# Recognizing a Mixed Surface: A Nanobody Against CysO

The bacterial sulfur carrier protein CysO poses a problem of mixed chemistry. At the site considered here, a helix bearing glutamates lies between a largely nonpolar strand and loops containing arginines and amides. A binder must cover this surface while compensating the polar groups it takes away from water.

The target sequence is: MSGSDRAVARVHVVLPAYLQRLVGLPATTCTVTVPRGNATVGEVLEVLEGRYPTLRGVLRLPGAGRVKPHLRVFAGTRDVTLDGLQEALPEEVTSGRAELRIVASLSGG

The starting binder, a nanobody of 113 residues, is: QVQLQESGGGLVQAGGSLRLSCAASGNIFSSYSMGWYRQAPGKEREFVAAINSGGGTNYADSVKGRFTISRDNAKNTVYLQMNSLKPEDTAVYYCASFALGYWGQGTQVTVSS

Co-folded model of the target and the binder:
């Protein structure tokens, strides 16, 4: 029996293409699990960094309350970048109905 | 290869206080969130509290206002101050880095009425 729906949230994460290449993903999304009681943007990023060590220091600096300035974070269609890494993910993301999308504004200049 | 060791559990009367400590070994402690989880008899393990690398905290609703998580990165130690303890807080408490998959062996907290 895998973890119960009440113990963990499964979050579908979309990375920008250059980061997909950096971590070697064949797909546009990856699914991570986080504790439902601590389902935040920051926890998702930490799980990603644990799974893909090449992302360490790429999405955020240690101690930062937000992603790096060239990145934005969307929960479904909602830009949550300025809400910070500690804010809870909305239910549409923790239920899997919507994705957590990381978007880069650094497309070559 | 992170090892986590909890201490500070014990028996306490309702309304009392305990402070749990979690000593971590390893070189990535200060970059990741640390948390406390608990498992009561016959129940699934549940989230209690977390503290991120920047000092931001999050708590389960059942413990807000009574428990305080803190960390000392120089000592690689995470603390859980538990005040106003209730019998329903009785559980084995685990220190963990959930994101990295490291868990301690747990420490028993028993709150008598």
């Amino acid at each position: 029996m895998s973890g119960s729906d009440r113990a963990v949230a499964r979050v579908h994460v979309v990375l920008p293409a250059y980061l997909q290449r950096l971590v070697g993903l064949p797909a546009t999304t990856c699914t991570v699990t986080v504790p439902r009681g601590n389902a935040t943007v920051g926890e998702v990023l930490e799980v990603l960094e644990g799974r893909y060590p090449t992302l360490r220091g790429v999405l955020r600096l240690p101690g930062a309350g937000r992603v790096k300035p060239h990145l934005r974070v969307f929960a479904g269609t909602r830009d949550v970048t300025l809400d910070g890494l500690q804010e809870a993910l909305p239910e549409e993301v923790t239920s899997g109905r919507a994705e957590l999308r990381i978007v880069a504004s650094l497309s070559g200049g | 290869q992170v090892q986590l060791q909890e201490s500070g559990g014990g028996l306490v009367q309702a309304g009392g206080s305990l402070r749990l400590s979690c000593a971590a070994s390893g070189n990535i402690f200060s970059s990741y969130s640390m948390g406390w989880y608990r498992q009561a008899p016959g129940k699934e393990r549940e989230f209690v509290a977390a503290i991120n690398s920047g000092g931001g905290t999050n708590y389960a609703d059942s413990v807000k206002g009574r428990f305080t998580i803190s960390r000392d990165n120089a000592k690689n130690t995470v603390y859980l101050q538990m005040n106003s303890l209730k019998p329903e807080d009785t559980a084995v408490y685990y220190c963990a880095s959930f994101a990295l998959g490291y868990w301690g062996q747990g420490t028993q907290v028993t709150v008598s009425s």

Numbering runs sequentially along each chain and follows no antibody scheme. All structures and binding effects are predictions, not measurements, and may be mistaken. Each candidate is made from the best design so far, the incumbent, and compared with it. Replacements are always in the binder.

## The serines of CDR1 and CDR2

The predicted binding outcome for Ser33→Thr, in CDR1, is a loss against the starting design. Ser33 hydrogen-bonds to Glu46 on the target helix through both backbone and side chain. Threonine does the same, so the contacts leave the loss unexplained.

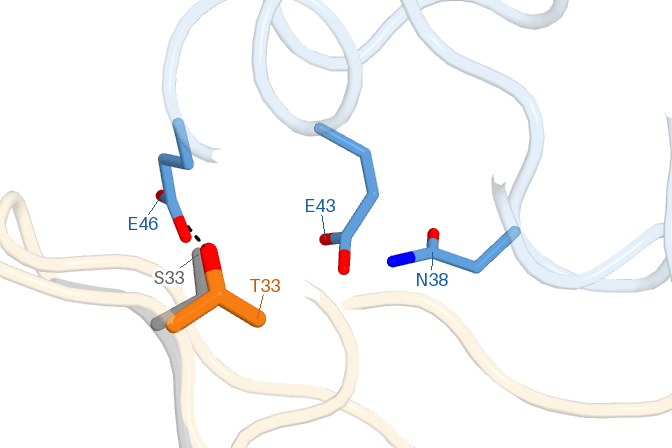
Ser33→Thr near target Asn38, Glu43 and Glu46, with the old side chain gray, the new one orange and target residues blue. Dashes in these pictures mark polar contacts in a single prediction; a bond that most other predictions lack is treated as absent in the text.

In the model, Ser33→Pro seems strongly unfavorable to binding, and no reliable pose emerges. Proline has neither a hydroxyl nor a backbone NH, so it probably cannot satisfy the target's Glu46 carboxylate as serine does.

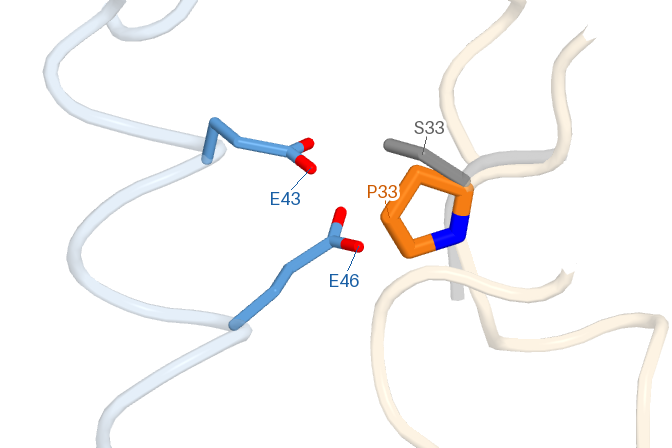
Ser33→Pro, laid onto the earlier pose, beside target Glu43 and Glu46.

Predicted affinity following Ser53→Asn, in CDR2, turns out much lower. Serine hydrogen-bonds to the backbone of target Gly63, which asparagine only grazes. The longer amide apparently fits this loop less well than a short hydroxyl. The starting design remains the incumbent.

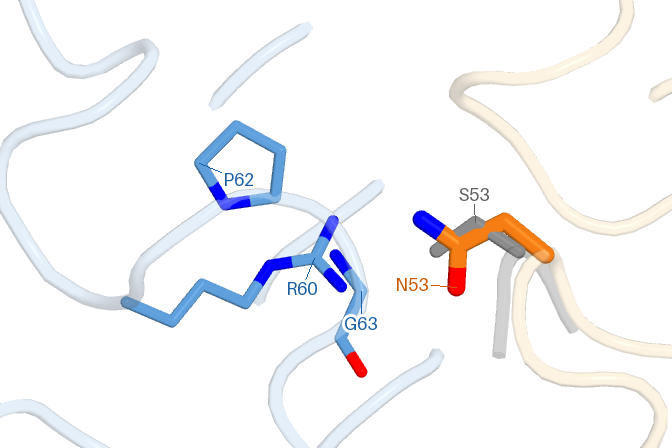
Ser53→Asn beside target Arg60, Pro62 and Gly63.

## CDR3 and the target strand

The Phe98→Tyr variant is computed to bind more strongly than the incumbent, and takes its place. In CDR3, phenylalanine rests against target Val34 and Pro35. Tyrosine preserves that packing, extends it to target Thr33 and Val47, and hydrogen-bonds to Thr33. A ring with a polar tip appears well matched to a nonpolar patch with a polar edge.

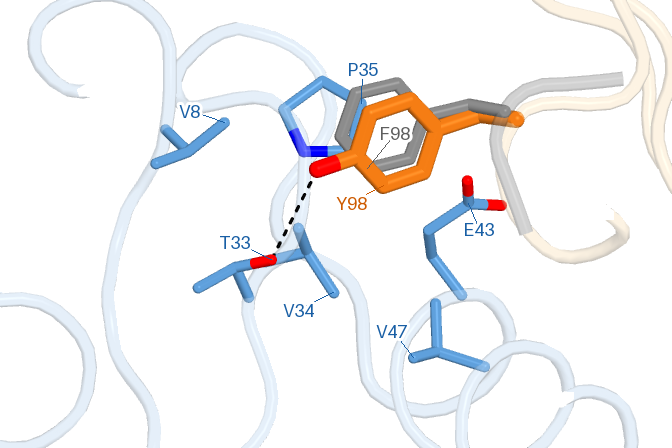
Phe98→Tyr among target Thr33, Val34, Pro35 and Val47.

## Around CDR2

One would expect Gly56→Arg + Leu100→Asp to bind far more weakly than the incumbent. Both original residues are peripheral, with Gly56 of CDR2 brushing target Gln86 and Leu100 of CDR3 brushing target Gly50 and Arg56. The candidate has no dependable pose, and the effects of the two new charges cannot be separated.

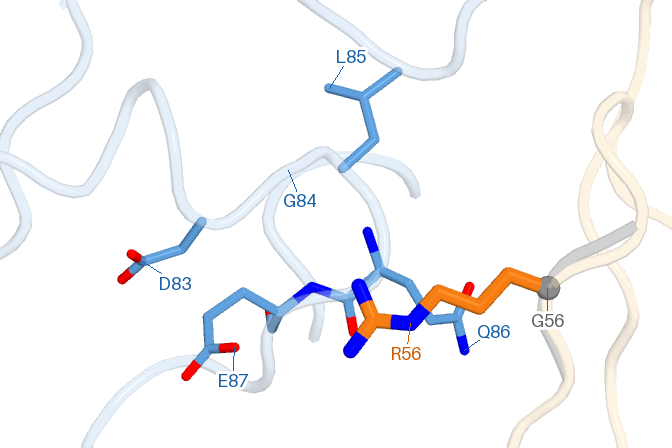
Gly56→Arg, laid onto the earlier pose, near target Asp83, Gln86 and Glu87.

For Ala50→His, in CDR2, the computed outcome is a large loss. Alanine scarcely reaches target Asn38, whereas histidine packs against it and hydrogen-bonds to both Asn38 and Glu43. The binder's Tyr32 also gains contact with target Arg56. These additions do not explain the result, though burying a bulky polar ring may cost more than its bonds repay.

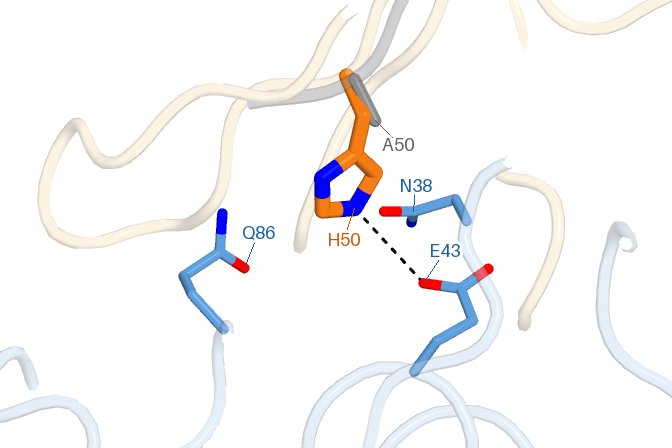
Ala50→His beside target Asn38, Glu43 and Gln86.

Ser53→Tyr appears unfavorable to predicted binding. In this incumbent, serine bonds to the backbone of target Pro62, while tyrosine lies against target Arg60 and Gly63 and bonds to the backbone of Ala64. Elsewhere, binder Asn52 gains packing on target Gln86, but binder Thr57 loses its backbone bond to that residue, and binder Tyr32 its packing on target Glu49. Accommodating the ring may displace neighboring contacts.

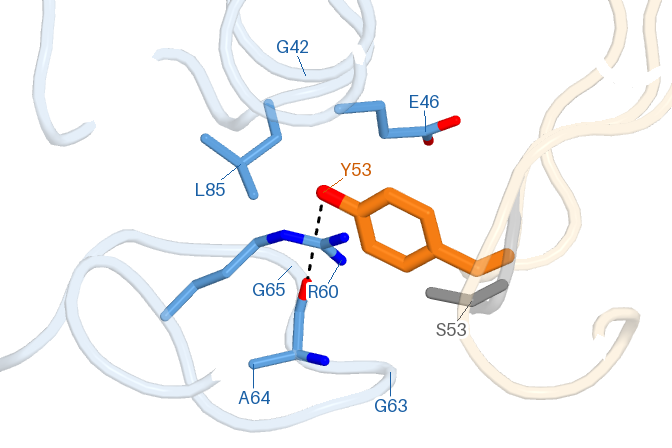
Ser53→Tyr near target Arg60, Gly63 and Ala64.

## Across the three loops

Modelled affinity after Asn52→Met + Tyr98→Gly falls sharply, and no credible pose is found. Methionine lacks the amide with which Asn52, in CDR2, bonds to target Gln86. Glycine removes the ring that covers the target strand. Either could account for the decline.

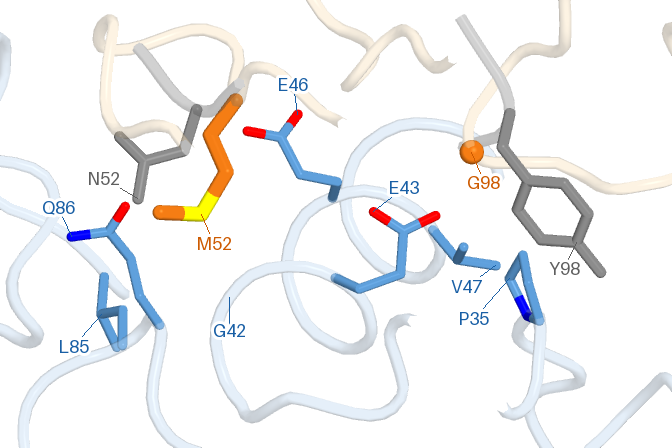
Asn52→Met + Tyr98→Gly, with target Pro35, Val47 and Gln86.

The Tyr32→Phe + Thr57→Ser variant is predicted to bind about as strongly as the incumbent, which stays. In CDR1, phenylalanine gives up tyrosine's hydrogen bond to target Glu49, but still packs against Glu46 and Glu49 and adds Arg56. In CDR2, serine retains threonine's backbone bond to target Gln86. The ring at position 32 seems to matter more than its hydroxyl.

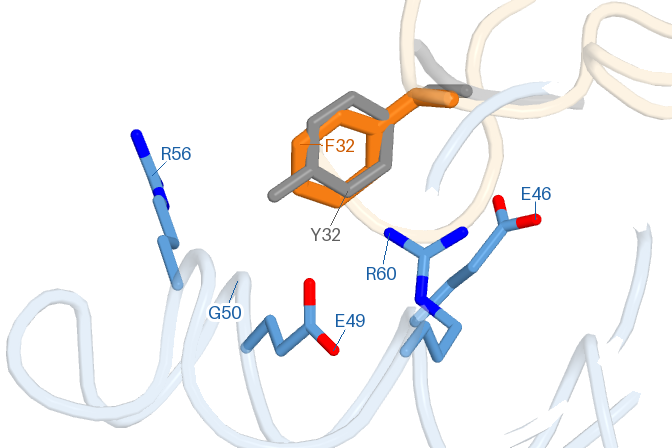
Tyr32→Phe beside target Glu46, Glu49 and Arg56.

Much weaker binding is expected from Tyr98→Arg + Ala99→Leu. In the incumbent, Tyr98 covers the target strand and its CDR3 neighbor Ala99 sits against Glu46 and Val47 of the target helix. The candidate cannot be placed with confidence. Charge on the nonpolar patch, crowding at the helix, or both may be responsible.

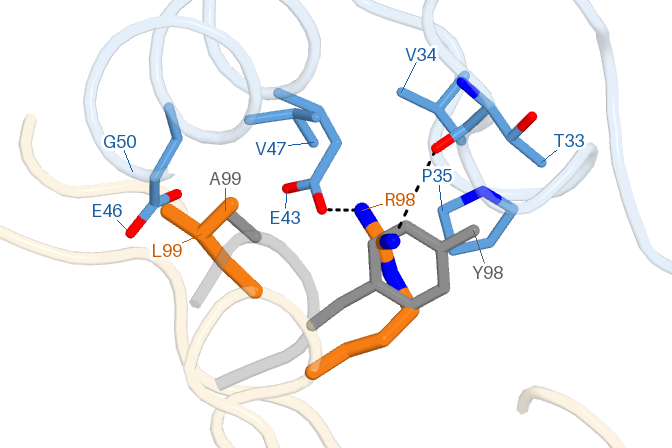
Tyr98→Arg + Ala99→Leu near target Val34, Pro35, Glu46 and Val47.

The predicted result of Gly54→Asp + Ala99→Pro is a heavy loss, again without a reliable pose. Gly54, in CDR2, only skims target Pro62, while Ala99 meets the helix directly. Aspartate adds charge and proline restricts the backbone. Either might disturb its loop, but neither is tested alone.

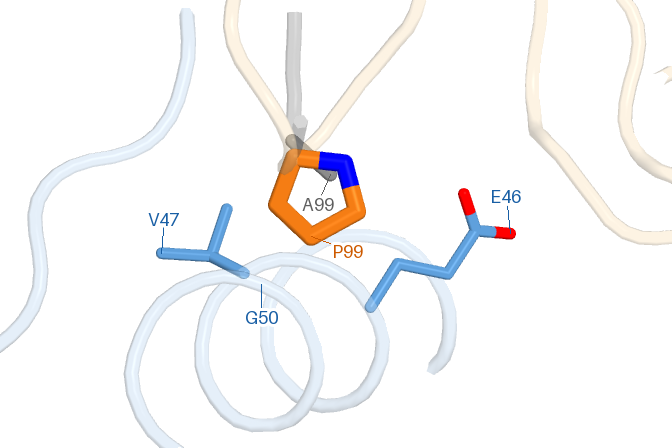
Ala99→Pro, laid onto the earlier pose, against target Glu46, Val47 and Gly50.

## CDR1 and the arginine loop

Ser31→Tyr + Tyr32→Phe seems favorable to binding in the model, and this candidate becomes the incumbent. Ser31 offers only a backbone hydrogen bond to target Arg60. Tyr31 keeps it, spreads across target Glu49, Arg56, Gly57, Arg60 and Pro62, and bonds to Glu49 and the backbones of Gly57 and Arg60. Phe32 gives up its predecessor's bond to Glu49 but adds packing on target Gly50 and Arg56. Elsewhere, binder Ser53 bonds to the target's Gly63 backbone again, and binder Tyr98 loses a bond to target Thr33.

Tyrosine suits such surroundings because its ring can lie along long charged side chains while its hydroxyl finds polar partners. The contacts point toward Tyr31, but the gain belongs to the pair, since neither replacement is tried alone.

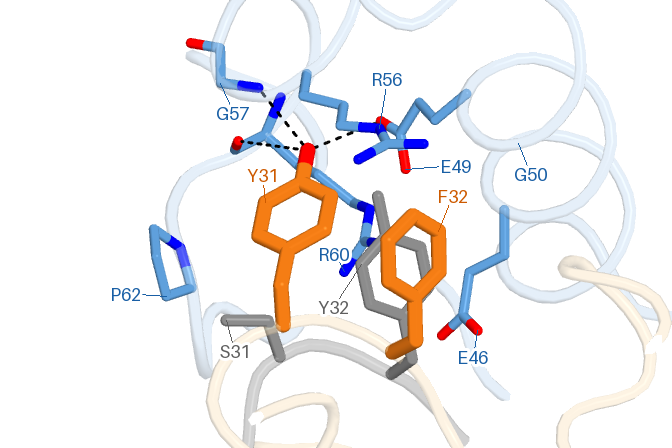
Ser31→Tyr + Tyr32→Phe against target Glu46, Glu49, Arg56, Arg60 and Pro62.

## The rim of the interface

Computed affinity following Ser53→Lys + Gly56→Glu is lower. Lysine forfeits serine's bond to the target's Gly63 backbone and makes only glancing contact with Pro62 and Gly63. Glutamate packs against target Gln86, which glycine hardly reaches. Binder Tyr31 also loses its packing on target Gly57 and Arg60 and its own backbone bond to Arg60. The result agrees with a preference for a small residue at position 53, although glutamate may share the blame.

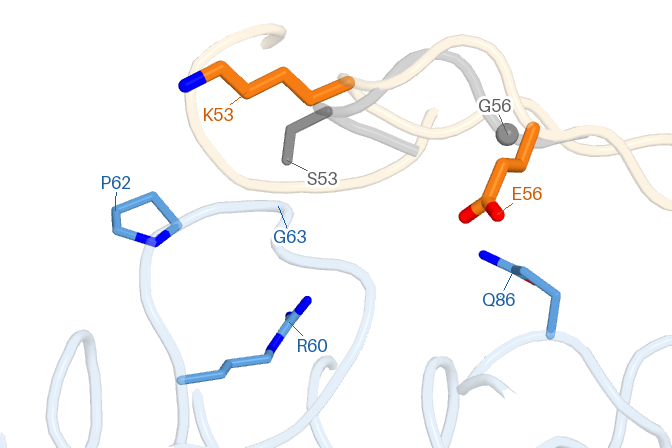
Ser53→Lys + Gly56→Glu near target Pro62, Gly63 and Gln86.

The Ser30→Asn + Gly56→Ala variant binds about as well as the incumbent in the prediction, and is not carried forward. Position 30, in CDR1, stays at the fringe of target Pro62 with either side chain. Alanine adds packing against target Gln86 without evident benefit.

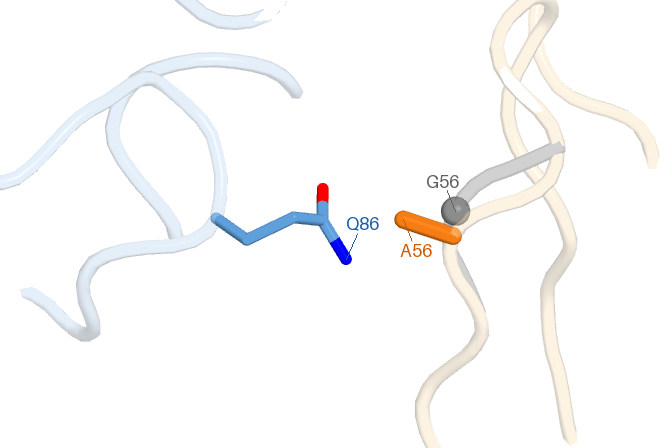
Gly56→Ala beside target Gln86.

## The target strand and its adjoining loop

One would expect Asn58→Asp + Tyr98→Asp to bind far less tightly, and it yields no trustworthy pose. Asn58, in CDR2, hydrogen-bonds to target Asn38, while Tyr98 in this incumbent bonds to the backbone of target Thr33 and covers the nonpolar patch. The pair removes an amide donor and a ring, and brings two carboxylates toward an acidic helix. Any of these changes could contribute.

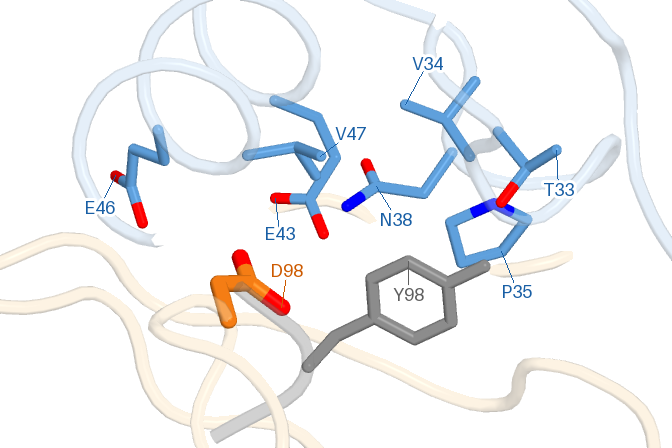
Tyr98→Asp, laid onto the earlier pose, near target Val34, Pro35, Glu43 and Val47.

The modelled outcome for Tyr98→Arg alone is a large loss. Arginine retains the bond to the target's Thr33 backbone and the packing on Val34 and Pro35, but not the packing on Thr33 and Val47. Binder Ala99 also loses target Val47, and binder Tyr31 its packing on target Gly57. A flexible, charged chain appears a poor substitute for the ring, even with the hydrogen bond intact.

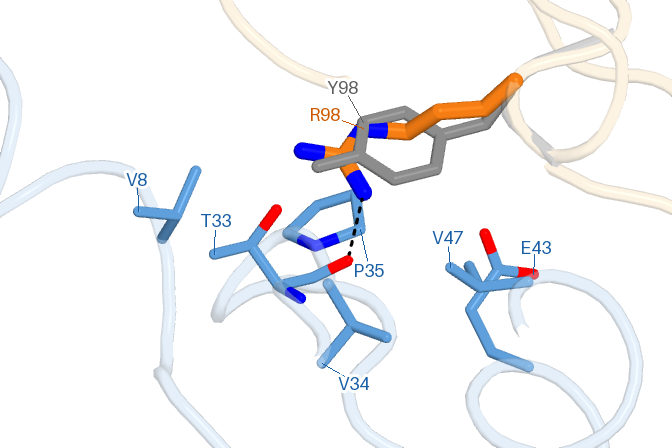
Tyr98→Arg among target Thr33, Val34, Pro35 and Val47.

## What the site asks of a binder

The best design carries Ser31→Tyr + Tyr32→Phe + Phe98→Tyr. Its interface is modelled with confidence, and it is predicted to bind far better than the starting design.

Its sequence is: QVQLQESGGGLVQAGGSLRLSCAASGNIFSYFSMGWYRQAPGKEREFVAAINSGGGTNYADSVKGRFTISRDNAKNTVYLQMNSLKPEDTAVYYCASYALGYWGQGTQVTVSS

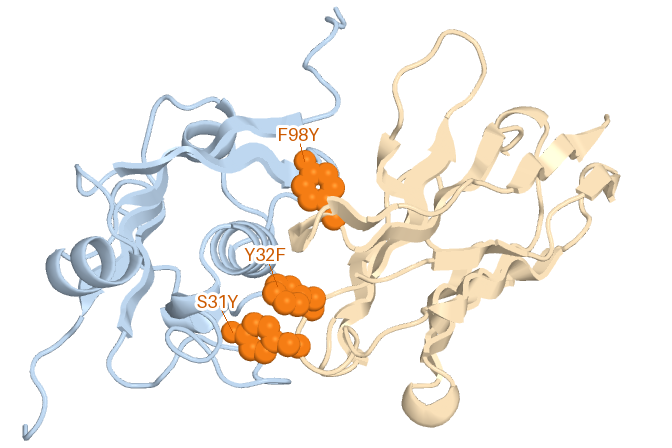
The final complex, with the target pale blue, the binder pale orange and side chains that differ from the start as orange spheres.

The predictions favor aromatic side chains at both ends of the site. Binder Tyr98 covers target Thr33, Val34, Pro35 and Val47, while Tyr31 and Phe32 together span the helix and the arginine loop. Small residues are preferred nearby: Ser33 bonding to target Glu46, Ser53 to the loop backbone around Gly63, and probably Ala50 and Ala99.

Supporting contacts come from binder Asn52 and the Thr57 backbone at target Gln86, and from binder Asn58 at target Asn38. The framework residues Tyr37, Glu44 and Phe47 add packing, though none is varied.

The predictions disfavor threonine or proline at position 33, larger side chains at 50 and 53, and arginine at 98. Every candidate that introduces a charged residue fares worse, although most carry a second replacement. Extra contacts alone are a poor guide, since they can accompany unchanged or weaker predicted binding.